Biochemist: The target is LD02044p from Rhabditida, named by orthology to a fruit fly protein, and this may be one domain of it: MVSQKQDVPKEFTRSGNTDHHGNVHVIADTKVFGYGTAGFRADAASLPFIIYRMGYLAGLRARYLNKAIGVMITASHNPENDNGVKLIDPHGEMLDACWEKAADEIVNC

The starting antibody Fv, with each chain numbered sequentially: VH: EVQLVQSGAEVKKPGESLKISCKGSGYTLTDSFIGWVRQMPGKGLEWMGFILTLFSWTNYAPSFQGQVTISADKSISTAYLQWSSLKASDTAMYYCARSPVGGGPFNKFSWGQGTLVTVSS VL: DIQMTQSPSSLSASVGDRVTITCRASQSIYNRLAWYQQKPGKAPKLLIYAADKLESGVPSRFSGSGSGTDFTLTISSLQPEDFATYYCQQHEFFLGTFGQGTKVEIK

Here is the predicted structure of the unmutated complex.
């Protein structure tokens, strides 16, 4: 039986990462993403996987702070590592180091 | 009402493996932080680490990294604390504690009753 | 990681005394701090959460205060059942670090 809302949806897992067109782009277990000053930077094919986890983390931080948190997505014409996904704290501030580490760890799970 | 029931007391020898459990009711495990706390005889409370069950994401306090394994089985609402090779210094009371992920800005832990682990020759 | 420094490590007091226990965090934890009471052989019992919120069923002689890095637990008039060890715990989302504890003994 599939456990609805109790597991990461298949289309947002490494093995099932699915783009907007329904194409699966497997993310190798050895692939590692890093959160930097521009957030995560990745190819367009990896974005669904990353955005799901970043949306989850944004929800956690919004509840932790009891304030609104932004998710900023920056895409480019080039599908290589030009796409960014970044959390924006209240007042437009950058995410603190403890939560950046959490972002790295949750996204790479 | 949230209840955490831990496995019973253990008497083990050094070098043996052990896995103790913490089974919950009254909440969904997939939306939880499950932490483990050690209390050595006559000593204070020590945070060991936690698991965020949705992603199976674990985080260990530095002194416990590599010393224990924290895991969970969401299908039976159970978290585990595991040693591959026990030492006499692992003799302690072990508590599990749960906080909901979606509980607002405050992490308010519910506690298990404790599992006494005795490791001696 | 966040360090929690609790003071004093022990104290002796008489029934009716006002008792104050302090806890200091190595960095701001806002109001994410809890106070626990523990008696021998028992699991810790939550007294105060969110720095100053009294847990249901806990007597009103217990109070918490502080924010940021400096926090205080106060027992306004110590009772016989209050002789125990008290712990602060920061409960920031990713960490559950405890202070080292304060043993309150009868004088």
């Amino acid at each position: 039986m599939v456990s609805q809302k109790q597991d990461v949806p298949k289309e947002f897992t490494r093995s099932g990462n699915t783009d907007h067109h329904g194409n699966v782009h497997v993310i190798a277990d050895t692939k590692v993403f890093g959160y930097g000053t521009a957030g995560f930077r990745a190819d367009a094919a990896s974005l669904p996987f990353i955005i799901y986890r970043m949306g989850y983390l944004a929800g956690l931080r919004a509840r932790y702070l009891n304030k609104a948190i932004g998710v900023m997505i920056t895409a480019s014409h080039n599908p290589e590592n030009d796409n960014g996904v970044k959390l924006i704290d209240p007042h437009g501030e950058m995410l603190d180091a403890c939560w950046e580490k959490a972002a790295d760890e949750i996204v790479n799970c | 009402e949230v209840q955490l029931v831990q496995s019973g007391a253990e008497v083990k020898k050094p070098g043996e493996s052990l896995k103790i459990s913490c089974k919950g009711s009254g909440y969904t495990l997939t939306d939880s932080f499950i932490g483990w706390v050690r209390q050595m005889p006559g000593k204070g409370l020590e945070w060991m680490g936690f698991i965020l069950t949705l992603f199976s994401w674990t985080n260990y306090a530095p002194s416990f990294q590599g010393q224990v394994t924290i895991s969970a089985d969401k299908s039976i609402s159970t978290a585990y604390l595991q040693w591959s090779s026990l030492k006499a210094s692992d003799t302690a009371m072990y508590y599990c504690a749960r906080s909901p992920v979606g509980g607002g800005p405050f992490n308010k832990f519910s506690w298990g009753q404790g599992t006494l682990v005795t490791v001696s020759s | 990681d966040i360090q929690m420094t609790q003071s004093p490590s022990s104290l002796s007091a008489s029934v009716g005394d006002r008792v104050t226990i302090t806890c200091r965090a190595s960095q701001s934890i806002y109001n994410r701090l809890a106070w626990y009471q523990q008696k021998p052989g028992k699991a810790p019992k939550l007294l105060i959460y969110a720095a100053d919120k009294l847990e249901s069923g806990v007597p009103s002689r217990f109070s918490g205060s502080g924010s940021g890095t400096d926090f205080t637990l106060t027992i306004s008039s110590l009772q016989p059942e209050d002789f125990a060890t008290y712990y602060c715990q920061q409960h920031e989302f990713f960490l559950g670090t405890f202070g080292q504890g304060t043993k309150v003994e009868i004088k």

Where do they meet?

Structural biologist: On a helical face of the target that includes Y56, L60, R63, Y64, W99, A102 and I106, plus loop residues Q6 to V8. All structures and binding outcomes here are computed, not measured.

Biochemist: Heavy-chain G102 in CDR-H3 hydrogen-bonds through its backbone to target R63, and light-chain F93 in CDR-L3 packs against target L60 and W99. Which way does binding move with G102S and F93P?

Structural biologist: Upward, by prediction, so this becomes the working design. S102 only grazes R63, while P93 rests against Y64 and W99. Proline may suit those aromatic rings and stiffen the loop, though either substitution could be responsible.

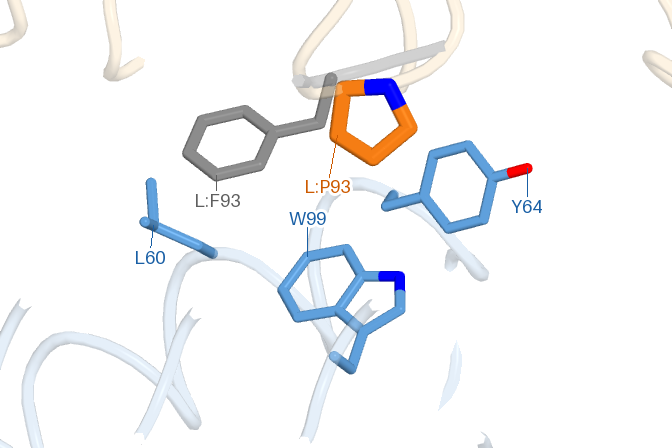
Light-chain F93P near target L60, Y64 and W99, with the old side chain gray, the new one orange and the target blue. Dashes in these pictures mark polar contacts in a single prediction; some don't hold up in repeat predictions, and the text doesn't count them.

Biochemist: In CDR-H2, heavy-chain L52 touches target Y56, and heavy-chain F55 nestles among target V8, Y52, R53, Y56, I106 and C109. How would you classify L52Y with F55E?

Structural biologist: Strongly affinity-reducing in the prediction, with no reliable pose. Burying a carboxylate in that largely hydrophobic pocket is probably costly, and tyrosine may crowd its neighbours.

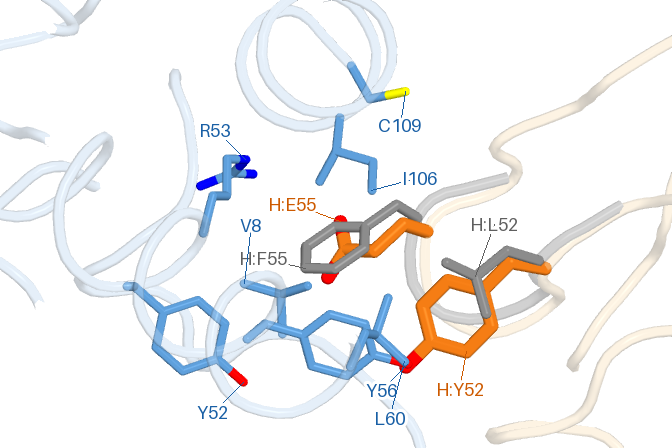
Heavy-chain F55E and L52Y laid onto the earlier pose, near target V8, Y56 and I106.

Biochemist: Heavy-chain L52 touches target Y56, N59 grazes target E105, and G103 makes a backbone hydrogen bond to target R63. Do L52D, N59K and G103V make a better binder?

Structural biologist: No, it's predicted to be about the same, so they aren't kept. D52 hydrogen-bonds to Y56, and V103 only brushes R63. K59 forms a salt bridge with E105 but sits near the like-charged target K101, so gains and losses may cancel.

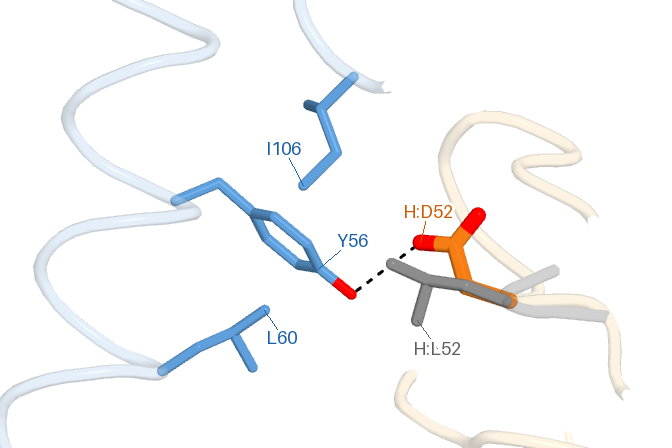
Heavy-chain L52D beside target Y56, L60 and I106.

Biochemist: Would heavy-chain L52Y, at the target Y56 contact, help or hurt alongside light-chain P93I, where proline meets target Y64 and W99?

Structural biologist: Hurt badly, the prediction says, and no trustworthy pose emerges. Both L52Y variants fare this way, hinting that the ring is too large, though neither isolates it.

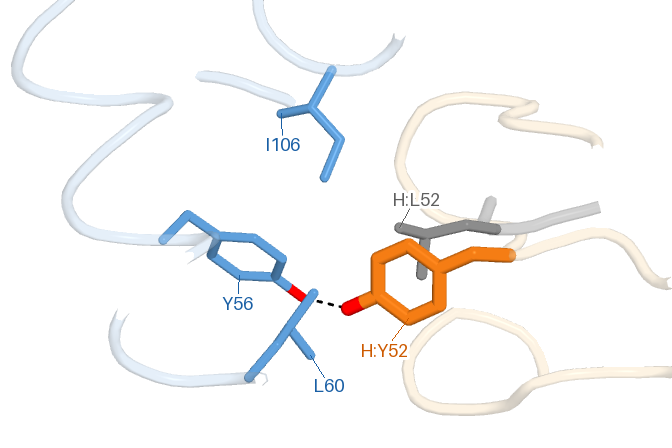
Heavy-chain L52Y with target Y56, L60 and I106.

Biochemist: What happens to recognition with heavy-chain L52I and F55I, replacing the leucine on target Y56 and the ring between target V8 and I106?

Structural biologist: Predicted recognition suffers greatly, and the pose is uncertain. Both replacements are hydrophobic, so shape seems to matter too.

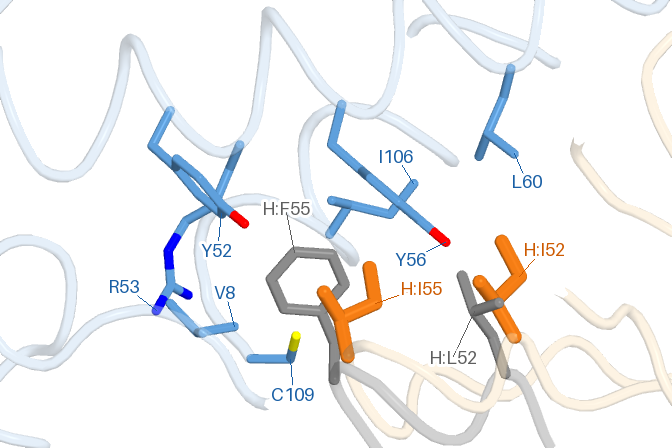
Heavy-chain F55I and L52I among target V8, Y56, L60 and I106.

Biochemist: Heavy-chain G104 bonds to target R63 through its backbone, heavy-chain F106 grazes R63, and light-chain F94 packs against target C98, W99 and A102. Categorise G104R, F106S and F94K together.

Structural biologist: Sharply affinity-reducing, as modelled, with no dependable pose. Arginine could repel R63, and lysine puts charge on a nonpolar patch; the effects can't be separated.

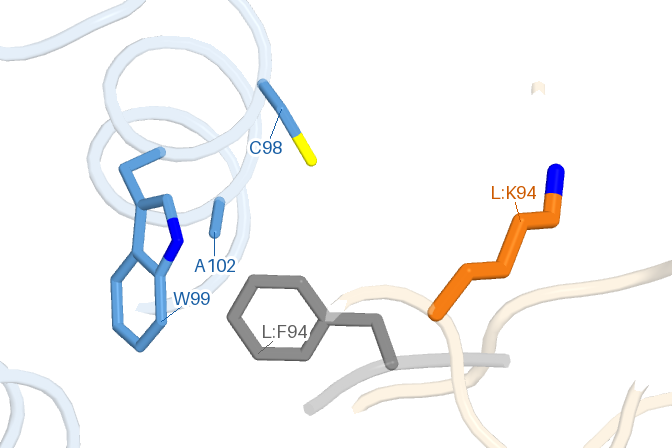
Light-chain F94K laid onto the earlier pose, by target C98, W99 and A102.

Biochemist: Where does binding go with heavy-chain F55T and light-chain F94V, replacing the rings on target Y56 and W99 respectively?

Structural biologist: Far downward in the prediction, again without a credible pose. These short side chains probably can't cover what the rings cover.

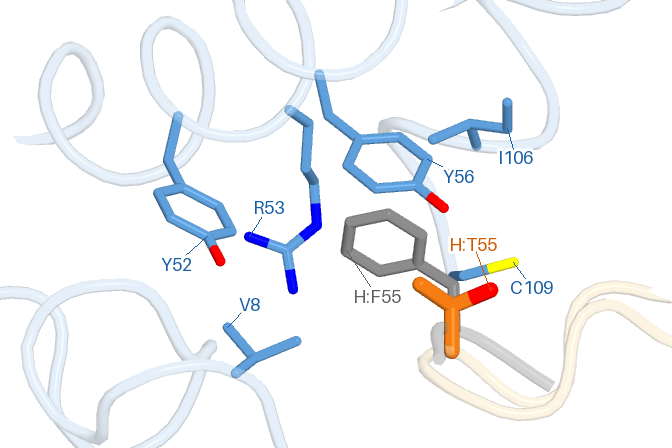
Heavy-chain F55T laid onto the earlier pose, near target V8, Y56 and I106.

Biochemist: Heavy-chain T30 in CDR-H1 touches target Q6 and hydrogen-bonds to the target K5 backbone, while heavy-chain L54 packs against target D7, V8 and Y56. Classify T30S with L54D.

Structural biologist: Affinity-reducing, by prediction. S30 keeps Q6 but loses the hydrogen bond. D54 packs against and bonds to Y56 but gives up D7 and V8, suggesting that a polar bond doesn't replace the lost packing.

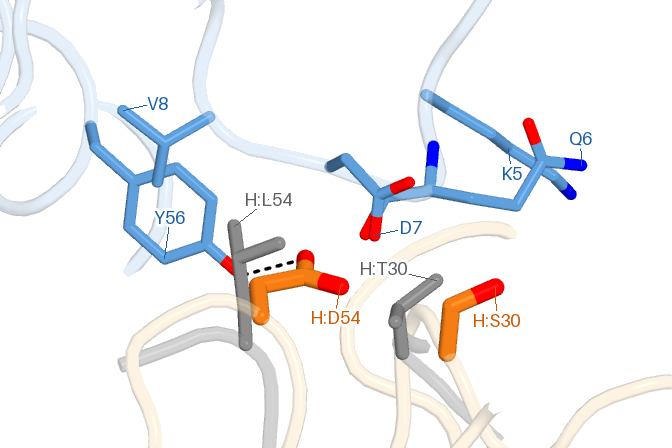
Heavy-chain L54D and T30S near target K5 to V8 and Y56.

Biochemist: Heavy-chain N107 has no steady target contact. Does N107S with heavy-chain L54I, at that same D7, V8 and Y56 contact, make a better binder?

Structural biologist: Yes, it's predicted to, and both enter the working design. I54 holds V8 and Y56, S107 makes no steady contact either, and heavy-chain L52 eases off Y56. The contacts don't explain the gain.

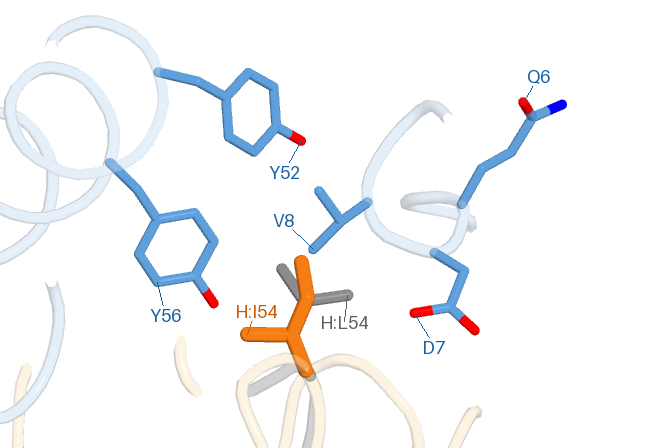
Heavy-chain L54I with target D7, V8, Y52 and Y56.

Biochemist: Heavy-chain F33 rests on target L60, and I54 on target V8 and Y56. Would F33L and I54Y help or hurt?

Structural biologist: Hurt considerably, as computed. The new tyrosine keeps those partners, reaches D7 and hydrogen-bonds to target Y52. But L33 loses L60, and heavy-chain P105 leaves target W99, so the central packing probably loosens.

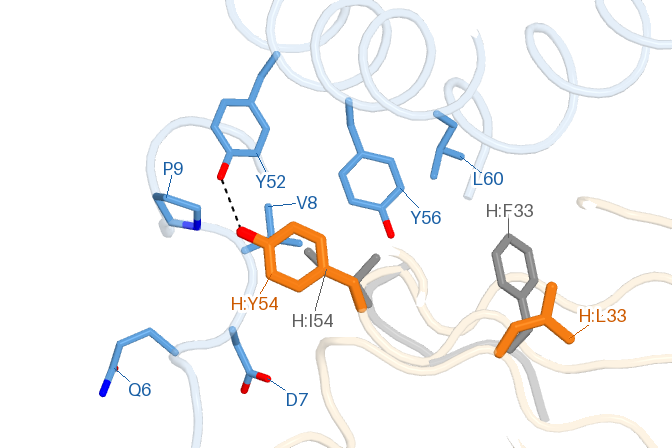
Heavy-chain I54Y and F33L near target V8, Y52, Y56 and L60.

Biochemist: Heavy-chain L52 now grazes target Y56, L60 and I106, and heavy-chain G104 grazes target L60, R63 and Y64. Light-chain R32 packs against Y64 and bonds to its backbone. How do L52F, G104E and R32D affect recognition?

Structural biologist: It suffers severely in the prediction. F52 packs against all three partners and D32 hydrogen-bonds to Y64, but E104 finds no steady contact. The pose shifts, heavy-chain I54 loses target V8, and heavy-chain W57 loses target C109 and its bond to E105. The larger ring may lever its neighbours away.

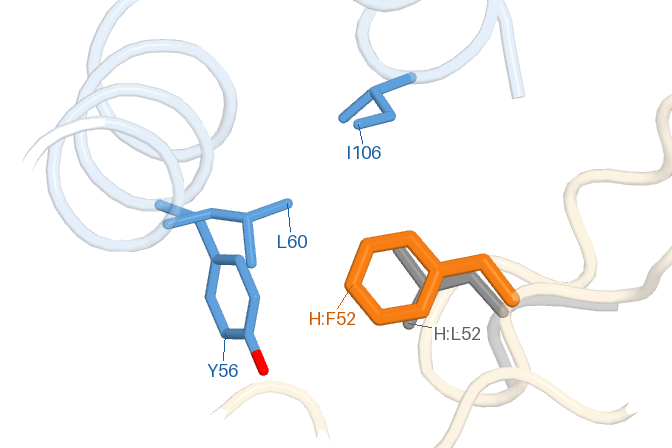
Heavy-chain L52F against target Y56, L60 and I106.

Biochemist: Heavy-chain T28 has no steady contact, L52 brushes target Y56, and F55 fills its pocket beside target I106. Categorise T28I, L52F and F55L.

Structural biologist: Strongly affinity-reducing, by prediction. I28 stays unengaged, while F52 and L55 pack only against Y56. Heavy-chain I54, V101 and P105 each lose a contact, and light-chain E92 approaches the like-charged target D96. Leucine apparently can't fill the pocket.

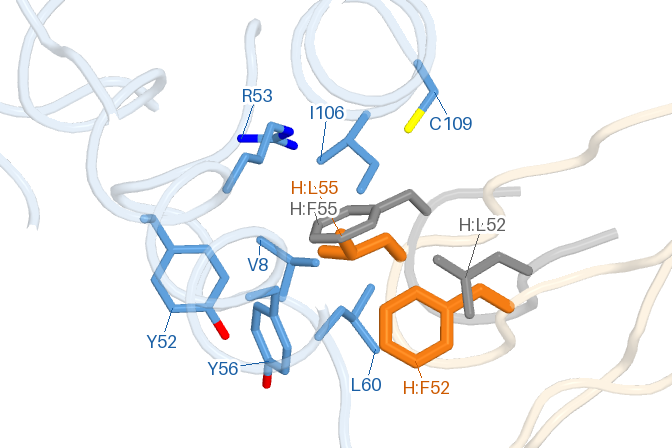
Heavy-chain F55L and L52F near target V8, Y56, I106 and C109.

Biochemist: Heavy-chain D31 hydrogen-bonds to target Y56, heavy-chain G103 grazes target R63, and light-chain E92 hydrogen-bonds to target Y64. Which direction with D31N, G103L and E92K?

Structural biologist: Upward, in the prediction, and all three join the working design. N31 keeps the bond and adds packing on Y56, while L103 and K92 only brush their partners. Heavy-chain L52 regains Y56, although heavy-chain V101 loses it and heavy-chain W57 drops its E105 bond. A neutral amide may sit better against the ring, but the credit is shared.

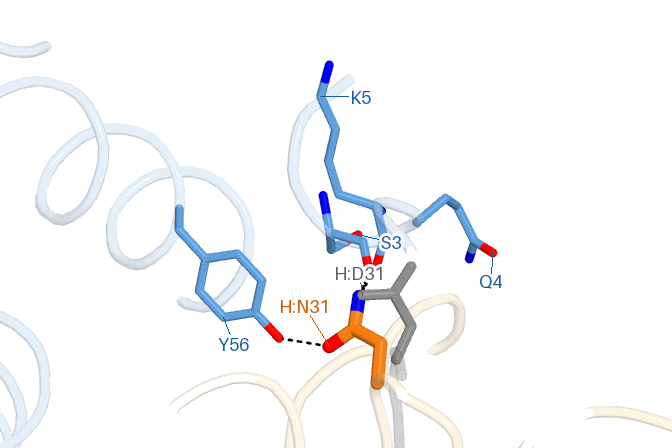
Heavy-chain D31N near target S3, Q4, K5 and Y56.

Biochemist: Heavy-chain T30 touches target Q6, V101 touches target L60, and G104 grazes target R63. Classify T30Y, V101Q and G104E.

Structural biologist: Roughly neutral as modelled, so they aren't carried forward. Y30 spreads over target K5 to D7, Q101 makes a backbone hydrogen bond with R63, and E104 packs against R63 and Y64. Losing the L60 contact, and heavy-chain P105's hold on W99, may offset that.

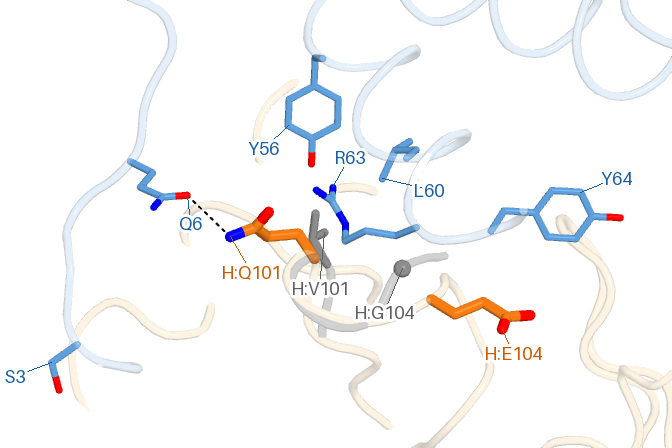
Heavy-chain V101Q and G104E near target L60, R63 and Y64.

Biochemist: With heavy-chain T30 on target Q6 and N31 bonded to target Y56, do T30R and N31I give a better binder?

Structural biologist: No, a much worse one is predicted. R30 barely reaches target D7, I31 has no steady contact, and heavy-chain I54 loses V8. Isoleucine can't make the side-chain hydrogen bond to Y56, which probably matters.

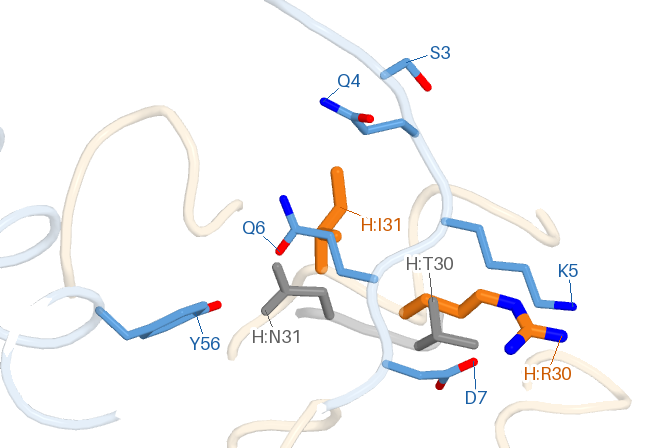
Heavy-chain N31I and T30R near target S3 to D7 and Y56.

Biochemist: Heavy-chain F33 covers target L60, and light-chain F94 covers target W99 and A102. Would F33V with F94R help or hurt?

Structural biologist: Hurt greatly, by prediction, leaving no reliable pose. Both nonpolar patches lose an aromatic partner, and arginine might also repel target K101.

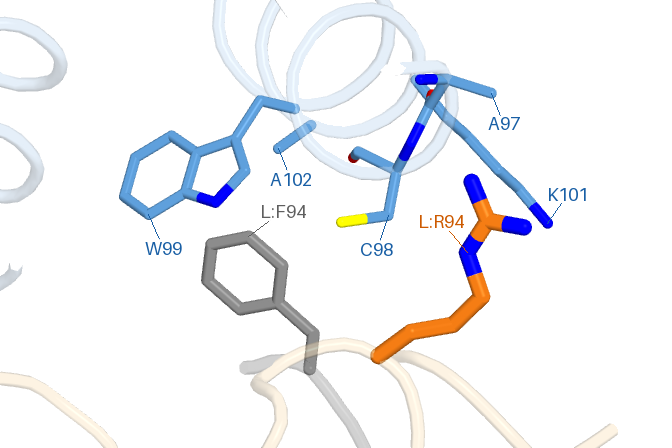
Light-chain F94R laid onto the earlier pose, near target W99, K101 and A102.

Biochemist: Heavy-chain I54 packs against target D7, V8 and Y56, and N59 grazes target K101. What do I54T and N59T do to recognition?

Structural biologist: Predicted recognition suffers. T59 makes no steady contact, and heavy-chain L52 slips off Y56. Like aspartate, T54 bonds to and packs against Y56 but loses D7 and V8, suggesting that this position needs hydrophobic reach.

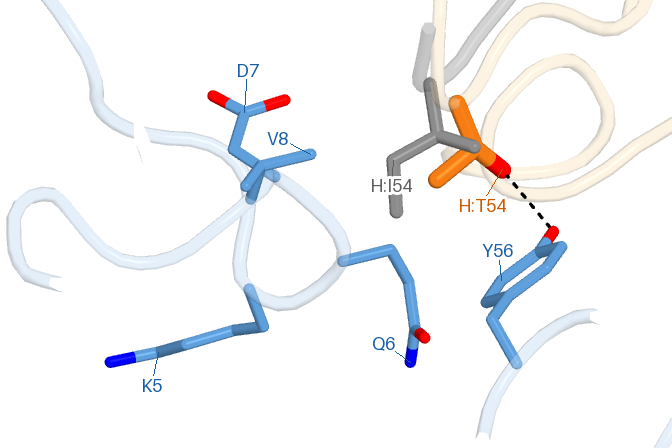
Heavy-chain I54T near target D7, V8 and Y56.

Biochemist: Heavy-chain P105 packs against target L60, Y64 and W99, and light-chain P93 against the last two. Categorise P105G with P93F.

Structural biologist: Affinity-reducing, as computed. G105 merely brushes L60 and Y64, F93 packs against target C98 instead, and heavy-chain L52 loses Y56. Heavy-chain W57 regains its E105 bond, but the prolines' fit against the aromatic rings seems to count for more.

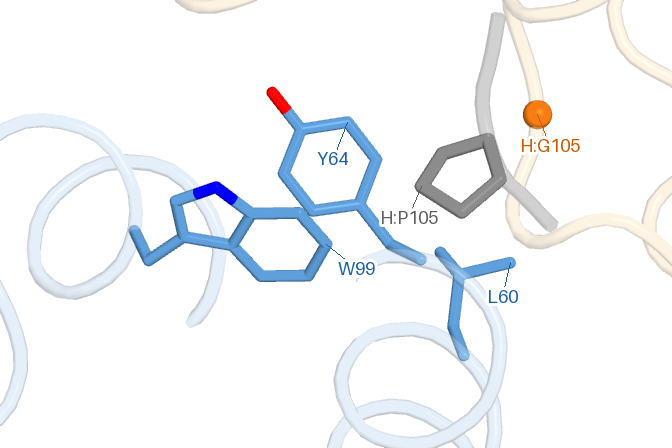
Heavy-chain P105G with target L60, Y64 and W99.

Biochemist: Which design is best overall?

Structural biologist: The one carrying heavy-chain D31N, L54I, G102S, G103L and N107S with light-chain E92K and F93P. It is predicted to bind far better than the start, with a confidently modelled interface: VH: EVQLVQSGAEVKKPGESLKISCKGSGYTLTNSFIGWVRQMPGKGLEWMGFILTIFSWTNYAPSFQGQVTISADKSISTAYLQWSSLKASDTAMYYCARSPVSLGPFSKFSWGQGTLVTVSS VL: DIQMTQSPSSLSASVGDRVTITCRASQSIYNRLAWYQQKPGKAPKLLIYAADKLESGVPSRFSGSGSGTDFTLTISSLQPEDFATYYCQQHKPFLGTFGQGTKVEIK

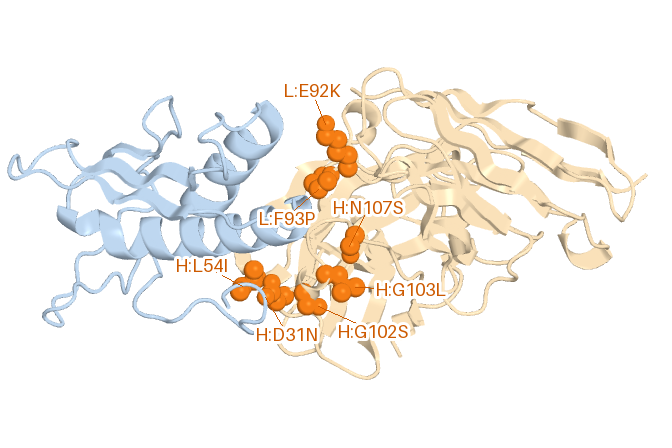
The final complex, target pale blue and binder pale orange, with side chains that differ from the start as orange spheres.

Biochemist: So what does this target want from a binder?

Structural biologist: The predictions favor close hydrophobic packing, with the caution that no substitution appears alone. Keep phenylalanine at heavy-chain 55 between target V8, Y56 and I106, at heavy-chain 33 on target L60, and at light-chain 94 on target W99 and A102. Around Y56, they favor a hydrogen-bonding asparagine at heavy-chain 31, leucine at 52 and isoleucine at 54. Prolines at heavy-chain 105 and light-chain 93 suit target Y64 and W99. Heavy-chain W57 on target A102, E105 and I106, light-chain R32 on Y64, and the salt bridge from heavy-chain K74 to target D7 complete the grip.

They disfavor shrinking or charging those phenylalanines, aromatic rings at heavy-chain 52, and short polar residues at heavy-chain 54. New hydrogen bonds don't appear to make up for lost packing.